An antibody Fv against a BlaI/MecI/CopY family regulator

The target was a BlaI/MecI/CopY family transcriptional regulator from Holdemanella, possibly a single domain of the full protein. Nothing was tested at the bench: the structures and all effects on binding were computed.

Target sequence: MKYIQFTKKENEIMDILWKHDVAMSANDIKLASKDLSINTIQQTLQKLLEIKYINVAGIGQNKKAITRLYRPVISEAEYVNSFIGEDTRAKISAYFVEHTDD

Starting Fv: VH: EVQLLESGGGVVQPGGSLRLSCAASGFTFDVYIMNWVRQAPGRGLEWVSAIFIDDDITYYADSVKGRFTISRDNSKNTLYLQMNSLRAEDTAVYYCAKSDFIYVGDRDILVMGYWGQGTLVTVSS VL: DIVMTQSPLSLPVTPGEPASISCRSSQSYVDSDGIYVLDWYLQKPGQSPQLLIYLASNRYSGVPDRFSGSGSGTDFTLKISRVEAEDVGVYYCMQSGPETDTFGQGTRLEIK

The site combined a helical face (A26, N27, I38, Q42, Q46, L49, E50), the loop residue K52, and strands V56–G58 and A65–R68 with their connecting loop, which carried Q61, N62, K63 and K64. In the starting design, CDR-H3 paired with the backbone of K64 and I66, CDR-H1 lay against the helical face, and VL met the lysine-bearing loop. Binder residues are marked VH or VL, and unmarked residues belong to the target. Numbering is sequential along each chain and follows no antibody convention.

1. The first design carried VL D33N/G97S. VL D33, in CDR-L1, had no stable target contact, and VL G97, in CDR-L3, only grazed K63. The modelled interface improved on the start, making this the current lead. Neither new residue held a contact, and VH L110 stopped packing against K64, so the contacts did not account for the gain.

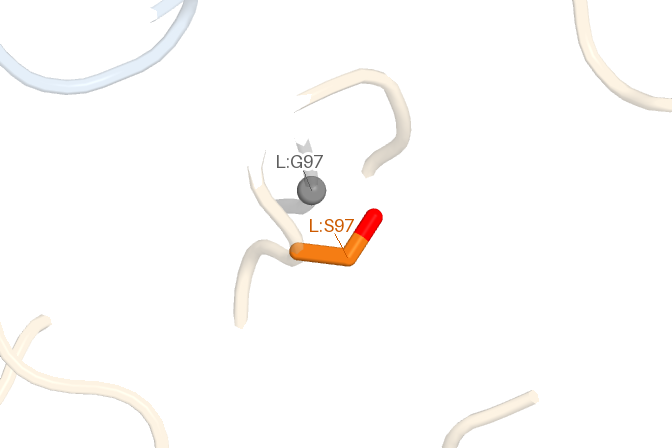
VL G97S, with no target residue near enough to draw; close-ups show old side chains in gray, new ones in orange and target residues in blue. Dashes in these pictures mark polar contacts in a single prediction; some don't hold up in repeat predictions, and the text doesn't count them.

2. VH I33S/S99D replaced a CDR-H1 isoleucine that brushed I66 and a CDR-H3 serine with no lasting contact. By the model, this design was more likely to bind, and it became the current lead. Neither new side chain engaged the target steadily, but VH V31 moved from L49 to V56, VH I53 settled against A57 and G58, and VH T28 and VH Y32 let go of E50. The pair may have helped indirectly, by reseating the loops against the strand.

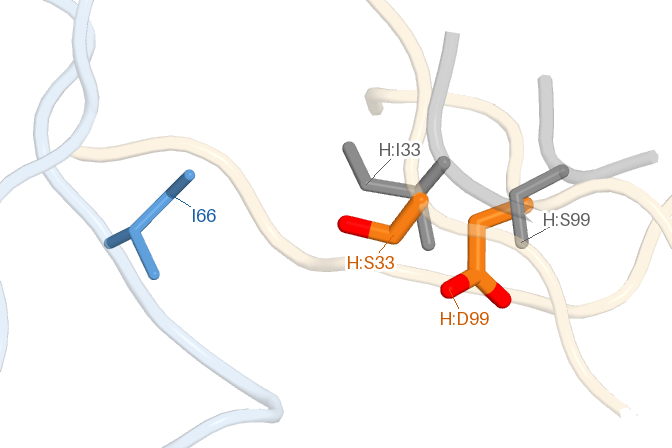
VH I33S/S99D, shown with target I66.

3. VL S96G removed a CDR-L3 side chain that had rested against K64. The modelled interface improved, and the replacement was kept. VL G96 made a backbone hydrogen bond to N62, and VH D99 formed a salt bridge with K64. VH T28 and VH V31 returned to E50 and L49, while some VH packing on the strands was lost. Glycine probably gave the lysine room to reach the aspartate.

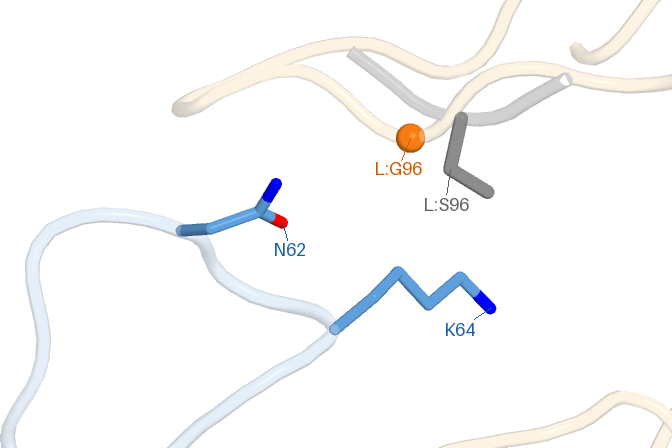
VL S96G, shown with target N62 and K64.

4. VL S32E/T100S altered two peripheral residues, which lightly touched Q61 and K63, respectively. The design was far less likely to bind, by the model, and was dropped. Both contacts stayed marginal, and VH R107 even gained hydrogen bonds to the backbone of A65 and I66. The contacts left so large a decline unexplained.

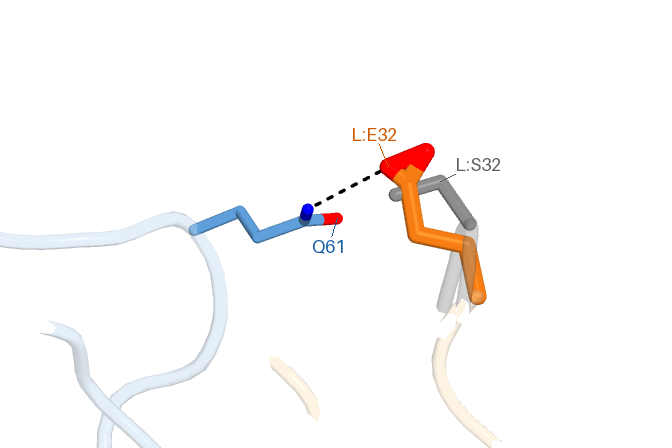
VL S32E, shown with target Q61.

5. VH D108K/L110I changed the CDR-H3 residues that paired with the target backbone. VH D108 bonded to the main chain of I66 and R68, packed against both and formed a salt bridge with R68; VH L110 paired with K64 and packed against K64 and I66. The modelled interface deteriorated severely, and the current lead stood. The model could not place the Fv reliably. Lysine would be expected to repel R68, and β-branched isoleucine might have crowded the paired backbones, but the effects were not separated.

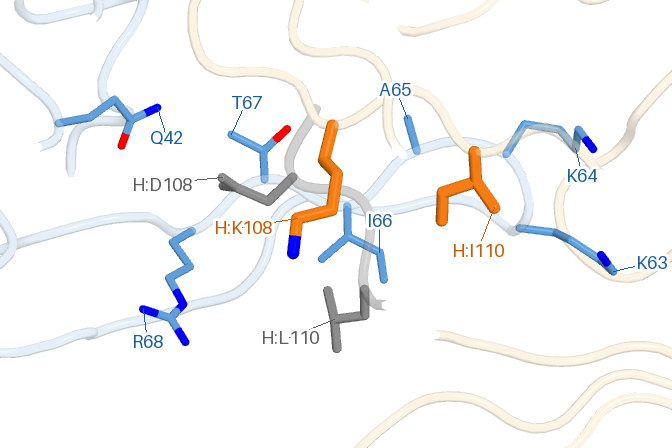
VH D108K/L110I, shown with target Q42 and K63 through R68.

6. In VH Y103G/D108E, the residues replaced were a CDR-H3 tyrosine lying against A26, I38 and Q42 and the aspartate bridging to R68. Binding became much less likely in the model, and the design was discarded. No dependable binding geometry emerged. Glycine gave up the ring's whole surface, while glutamate kept the charge but extended it by a methylene; either could have been responsible.

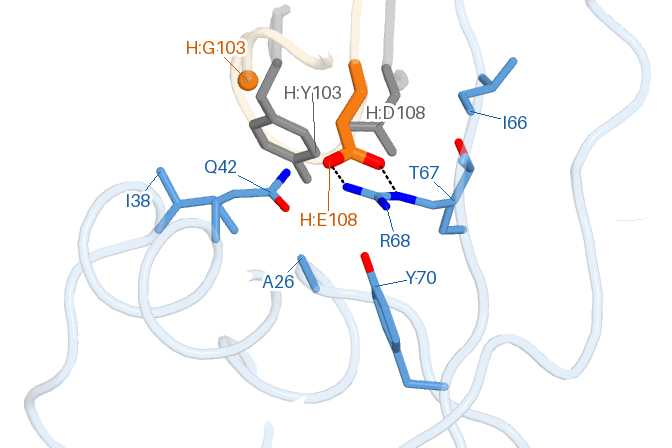
VH Y103G/D108E, with target residues including A26, I38, Q42 and R68.

7. VH I53M/I109N exchanged a CDR-H2 isoleucine that contacted V56 and A57 and a CDR-H3 isoleucine that covered A65. The modelled interface deteriorated sharply, so neither replacement was retained. VH M53 and VH F52 shifted toward I59, VH N109 only skimmed K64 and A65, and the salt bridge from VH D99 to K64 disappeared. Disturbed nonpolar packing on both strands plausibly outweighed the contacts gained elsewhere.

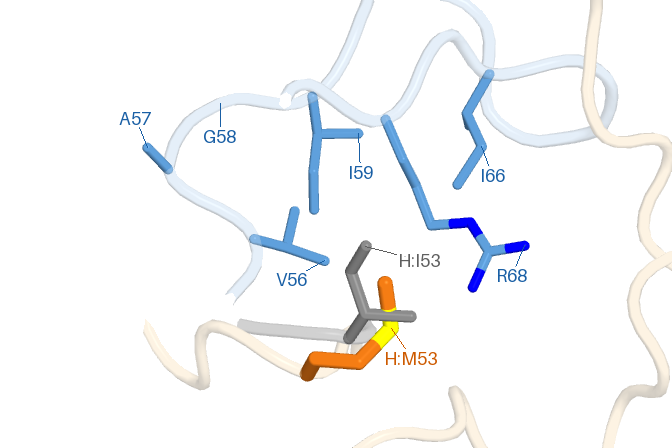
VH I53M, with target residues including V56 through I59.

8. VH I53Y changed only the isoleucine beside V56 and A57. The model made this design less likely to bind than the current lead, which remained in place. Tyrosine kept V56 but lost A57, and neighbouring VH F52 left G58. The hydroxyl-bearing ring seemed to fit this stretch of strand less closely.

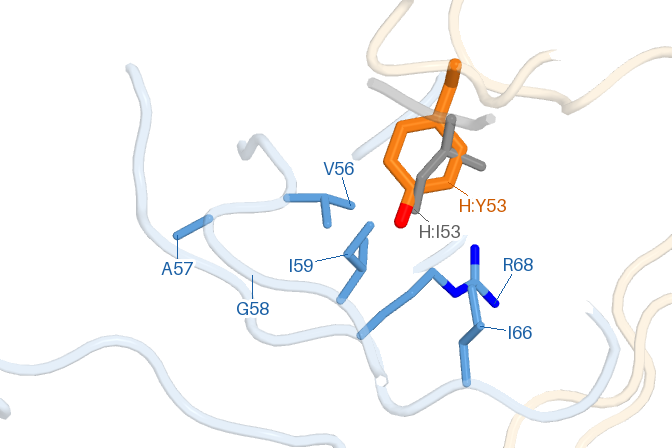
VH I53Y, with target residues including V56, A57 and G58.

9. VH F52V/F101V/D108Y involved the CDR-H2 ring against G58, K63 and I66, the CDR-H3 ring against R68, and the aspartate paired with R68. A steep deterioration of the modelled interface followed, and the design was set aside. Its placement on the target was uncertain. The likely cost was the combined loss of aromatic surface and of the countercharge for R68.

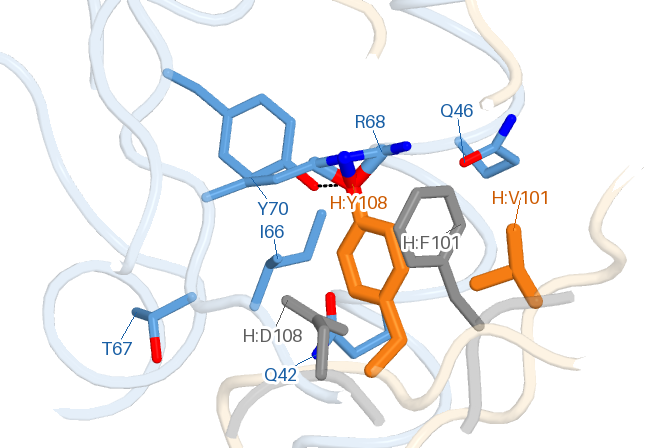
VH F101V/D108Y, with target residues including Q46, I66 and R68.

10. VH D106T/R107M/M112Y lay entirely in CDR-H3. VH D106 had packed against N27, VH R107 had touched I66 and hydrogen-bonded to T67, and VH M112 had scarcely reached K64. The design was more likely to bind, by the model, and took over as the current lead. VH T106 kept N27, VH M107 covered A65 and I66, and VH Y112 packed against K64. VH V31 regained V56, and VL D31 and VL S32 engaged Q61. Better nonpolar cover of the strand and the lysine's hydrocarbon stem may have helped, although no replacement could be credited alone.

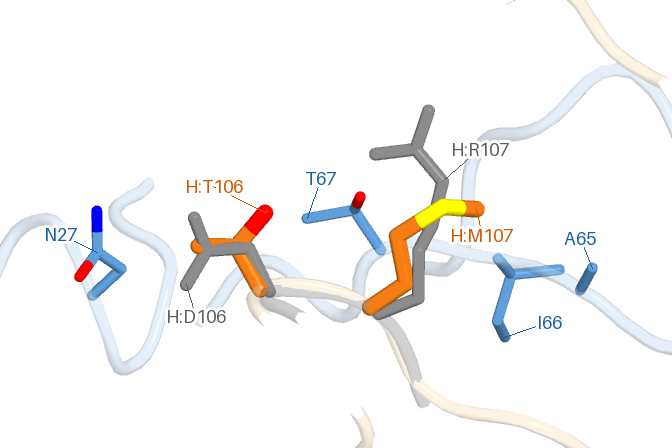
VH D106T/R107M, shown with target N27, A65, I66 and T67.

11. VH N35W put tryptophan in place of a CDR-H1 asparagine that made only glancing contact with K64. The modelled interface deteriorated greatly, and asparagine was kept. The indole did little more with K64, and the Fv shifted on the target. VH D99 found R68 and VH Y32 found E50, but VH V31, VH W47 and VH F52 lost V56, K63 and G58, respectively. The ring was probably too bulky to fit without displacing its neighbours.

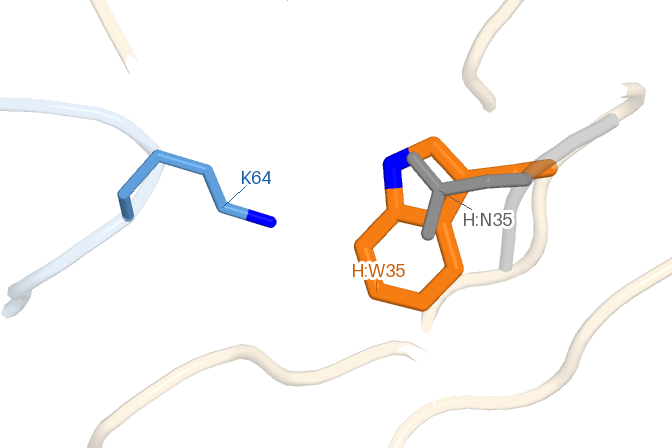
VH N35W, shown with target K64.

12. VH Y103Q/Y112M removed the tyrosine lying on I38 and Q42 and the one lying on K64. By the model, the design was less likely to bind, and it was not pursued. VH Q103 hydrogen-bonded to Q42 but left I38, VH M112 hardly reached K64, and VH V31 lost V56. The new hydrogen bonds, including one from VH N35 to K64, apparently did not repay the lost packing.

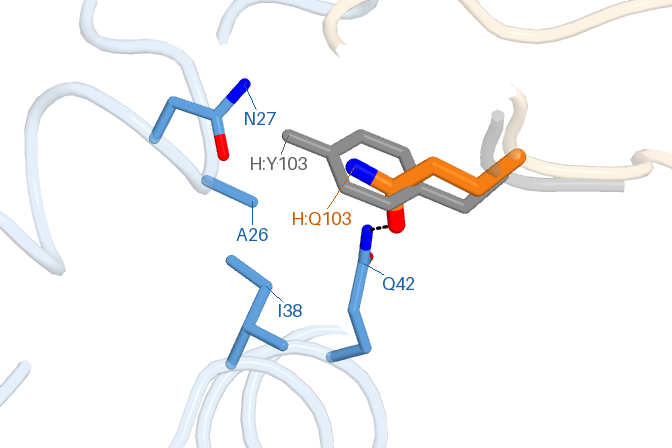
VH Y103Q, shown with target A26, N27, I38 and Q42.

13. VH F52M/I53F/Y112F changed the phenylalanine on G58, K63 and I66, the isoleucine on V56 through G58, and the tyrosine on K64. The modelled interface was about as good as before, and the current lead was retained. VH M52 held only K63, whereas VH F53 covered V56 through G58 and reached I66 and R68. VH F112 stayed on K64 and VH D54 engaged A57 and G58, but VH V31 lost V56 and VL S32 lost a hydrogen bond to Q61. Gains and losses may have cancelled. Although tyrosine alone had fared poorly at VH position 53, a ring was evidently tolerable in this setting.

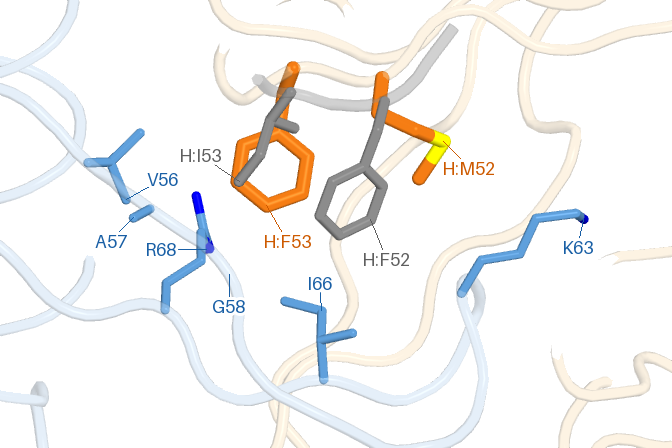
VH F52M/I53F, with target residues including V56 through G58, K63, I66 and R68.

14. VH V31M/N35I/F101R replaced the valine against L49 and V56, the asparagine at the edge of K64, and the phenylalanine against R68. The model judged binding far less likely, and the design was abandoned. It yielded no trustworthy arrangement of the complex. An arginine facing R68 could have been repulsive, though the other replacements might also have disrupted packing.

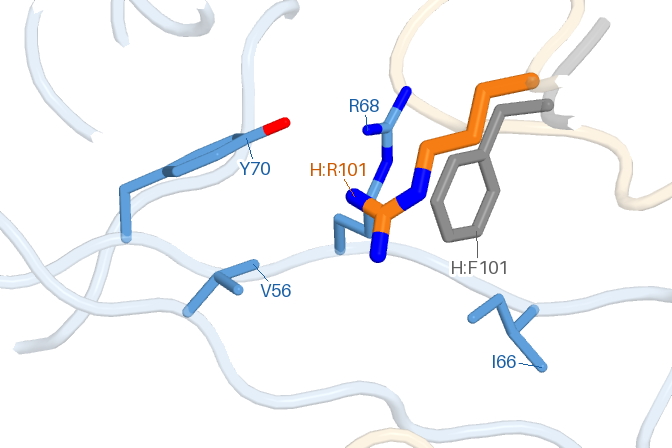
VH F101R, overlaid on the earlier design's pose, with target V56, I66, R68 and Y70.

15. VH M107L exchanged the methionine over A65 and I66 for a branched side chain of similar size. The modelled likelihood of binding was essentially unchanged, and methionine stayed. Leucine only brushed I66 and T67, and VL D31 lost Q61. Close packing at this position therefore appeared to matter little.

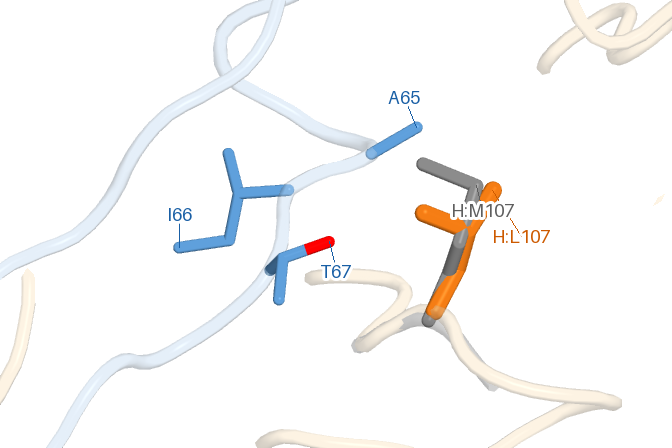
VH M107L, shown with target A65, I66 and T67.

16. VH T106L/L110N replaced the threonine against N27 and the leucine that paired with the K64 backbone and packed against K64 and I66. The modelled interface deteriorated, leaving the current lead unchanged. VH L106 still met N27. VH N110 preserved its K64 contacts and added a hydrogen bond to the K63 backbone, but lost I66; VH I53 also left A57, and VL D31 left Q61. Losing leucine's cover of I66 was a plausible cause, although VH F101 moved onto that residue and the replacements were not tried separately.

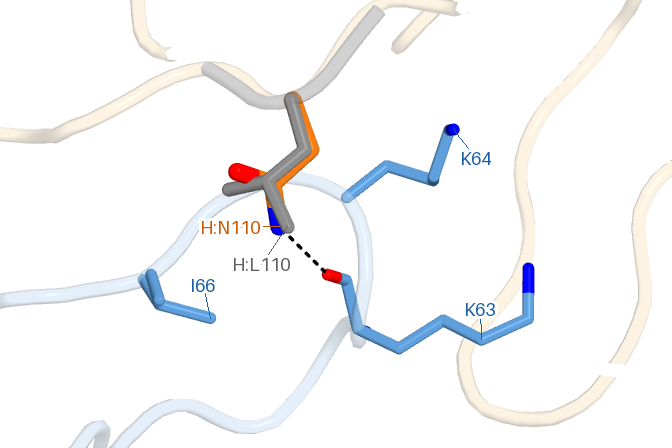
VH L110N, shown with target K63, K64 and I66.

The best design overall was design 10, carrying VH I33S/S99D/D106T/R107M/M112Y and VL D33N/S96G/G97S. By the model, it was far more likely to bind than the starting Fv, and its interface was predicted with confidence.

Final Fv: VH: EVQLLESGGGVVQPGGSLRLSCAASGFTFDVYSMNWVRQAPGRGLEWVSAIFIDDDITYYADSVKGRFTISRDNSKNTLYLQMNSLRAEDTAVYYCAKDDFIYVGTMDILVYGYWGQGTLVTVSS VL: DIVMTQSPLSLPVTPGEPASISCRSSQSYVDSNGIYVLDWYLQKPGQSPQLLIYLASNRYSGVPDRFSGSGSGTDFTLKISRVEAEDVGVYYCMQGSPETDTFGQGTRLEIK

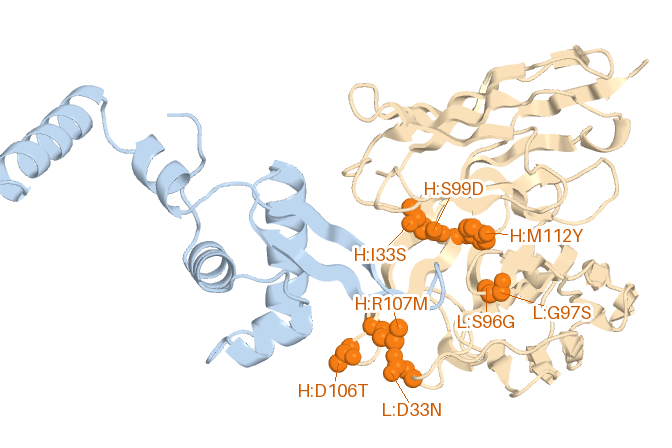
The whole final complex, with the target in pale blue, the binder in pale orange and side chains that differ from the start as orange spheres.

For this target, the predictions favored a CDR-H3 paired with the backbone of K64 and I66, with acidic partners for the basic residues: VH D108 for R68, VH D99 for K64, and VL D101 for K63 and K64. Glycine at VL position 96 was preferred to serine, probably because it left room for K64. Around these charges, the favored side chains were nonpolar or aromatic: VH V31 on L49 and V56, VH F52 and VH I53 along the strands, VH F101 on R68, VH Y103 on I38 and Q42, VH I109 on A65, VH L110 on I66, and a ring at VH position 112 on K64. VH position 107 accepted methionine or leucine.

The predictions disfavored tryptophan at VH position 35 and tyrosine at VH position 53, each tried alone. On the weaker evidence of combined replacements, they also argued against altering VH D108, placing positive charge opposite R68, and trading nonpolar packing for extra hydrogen bonds.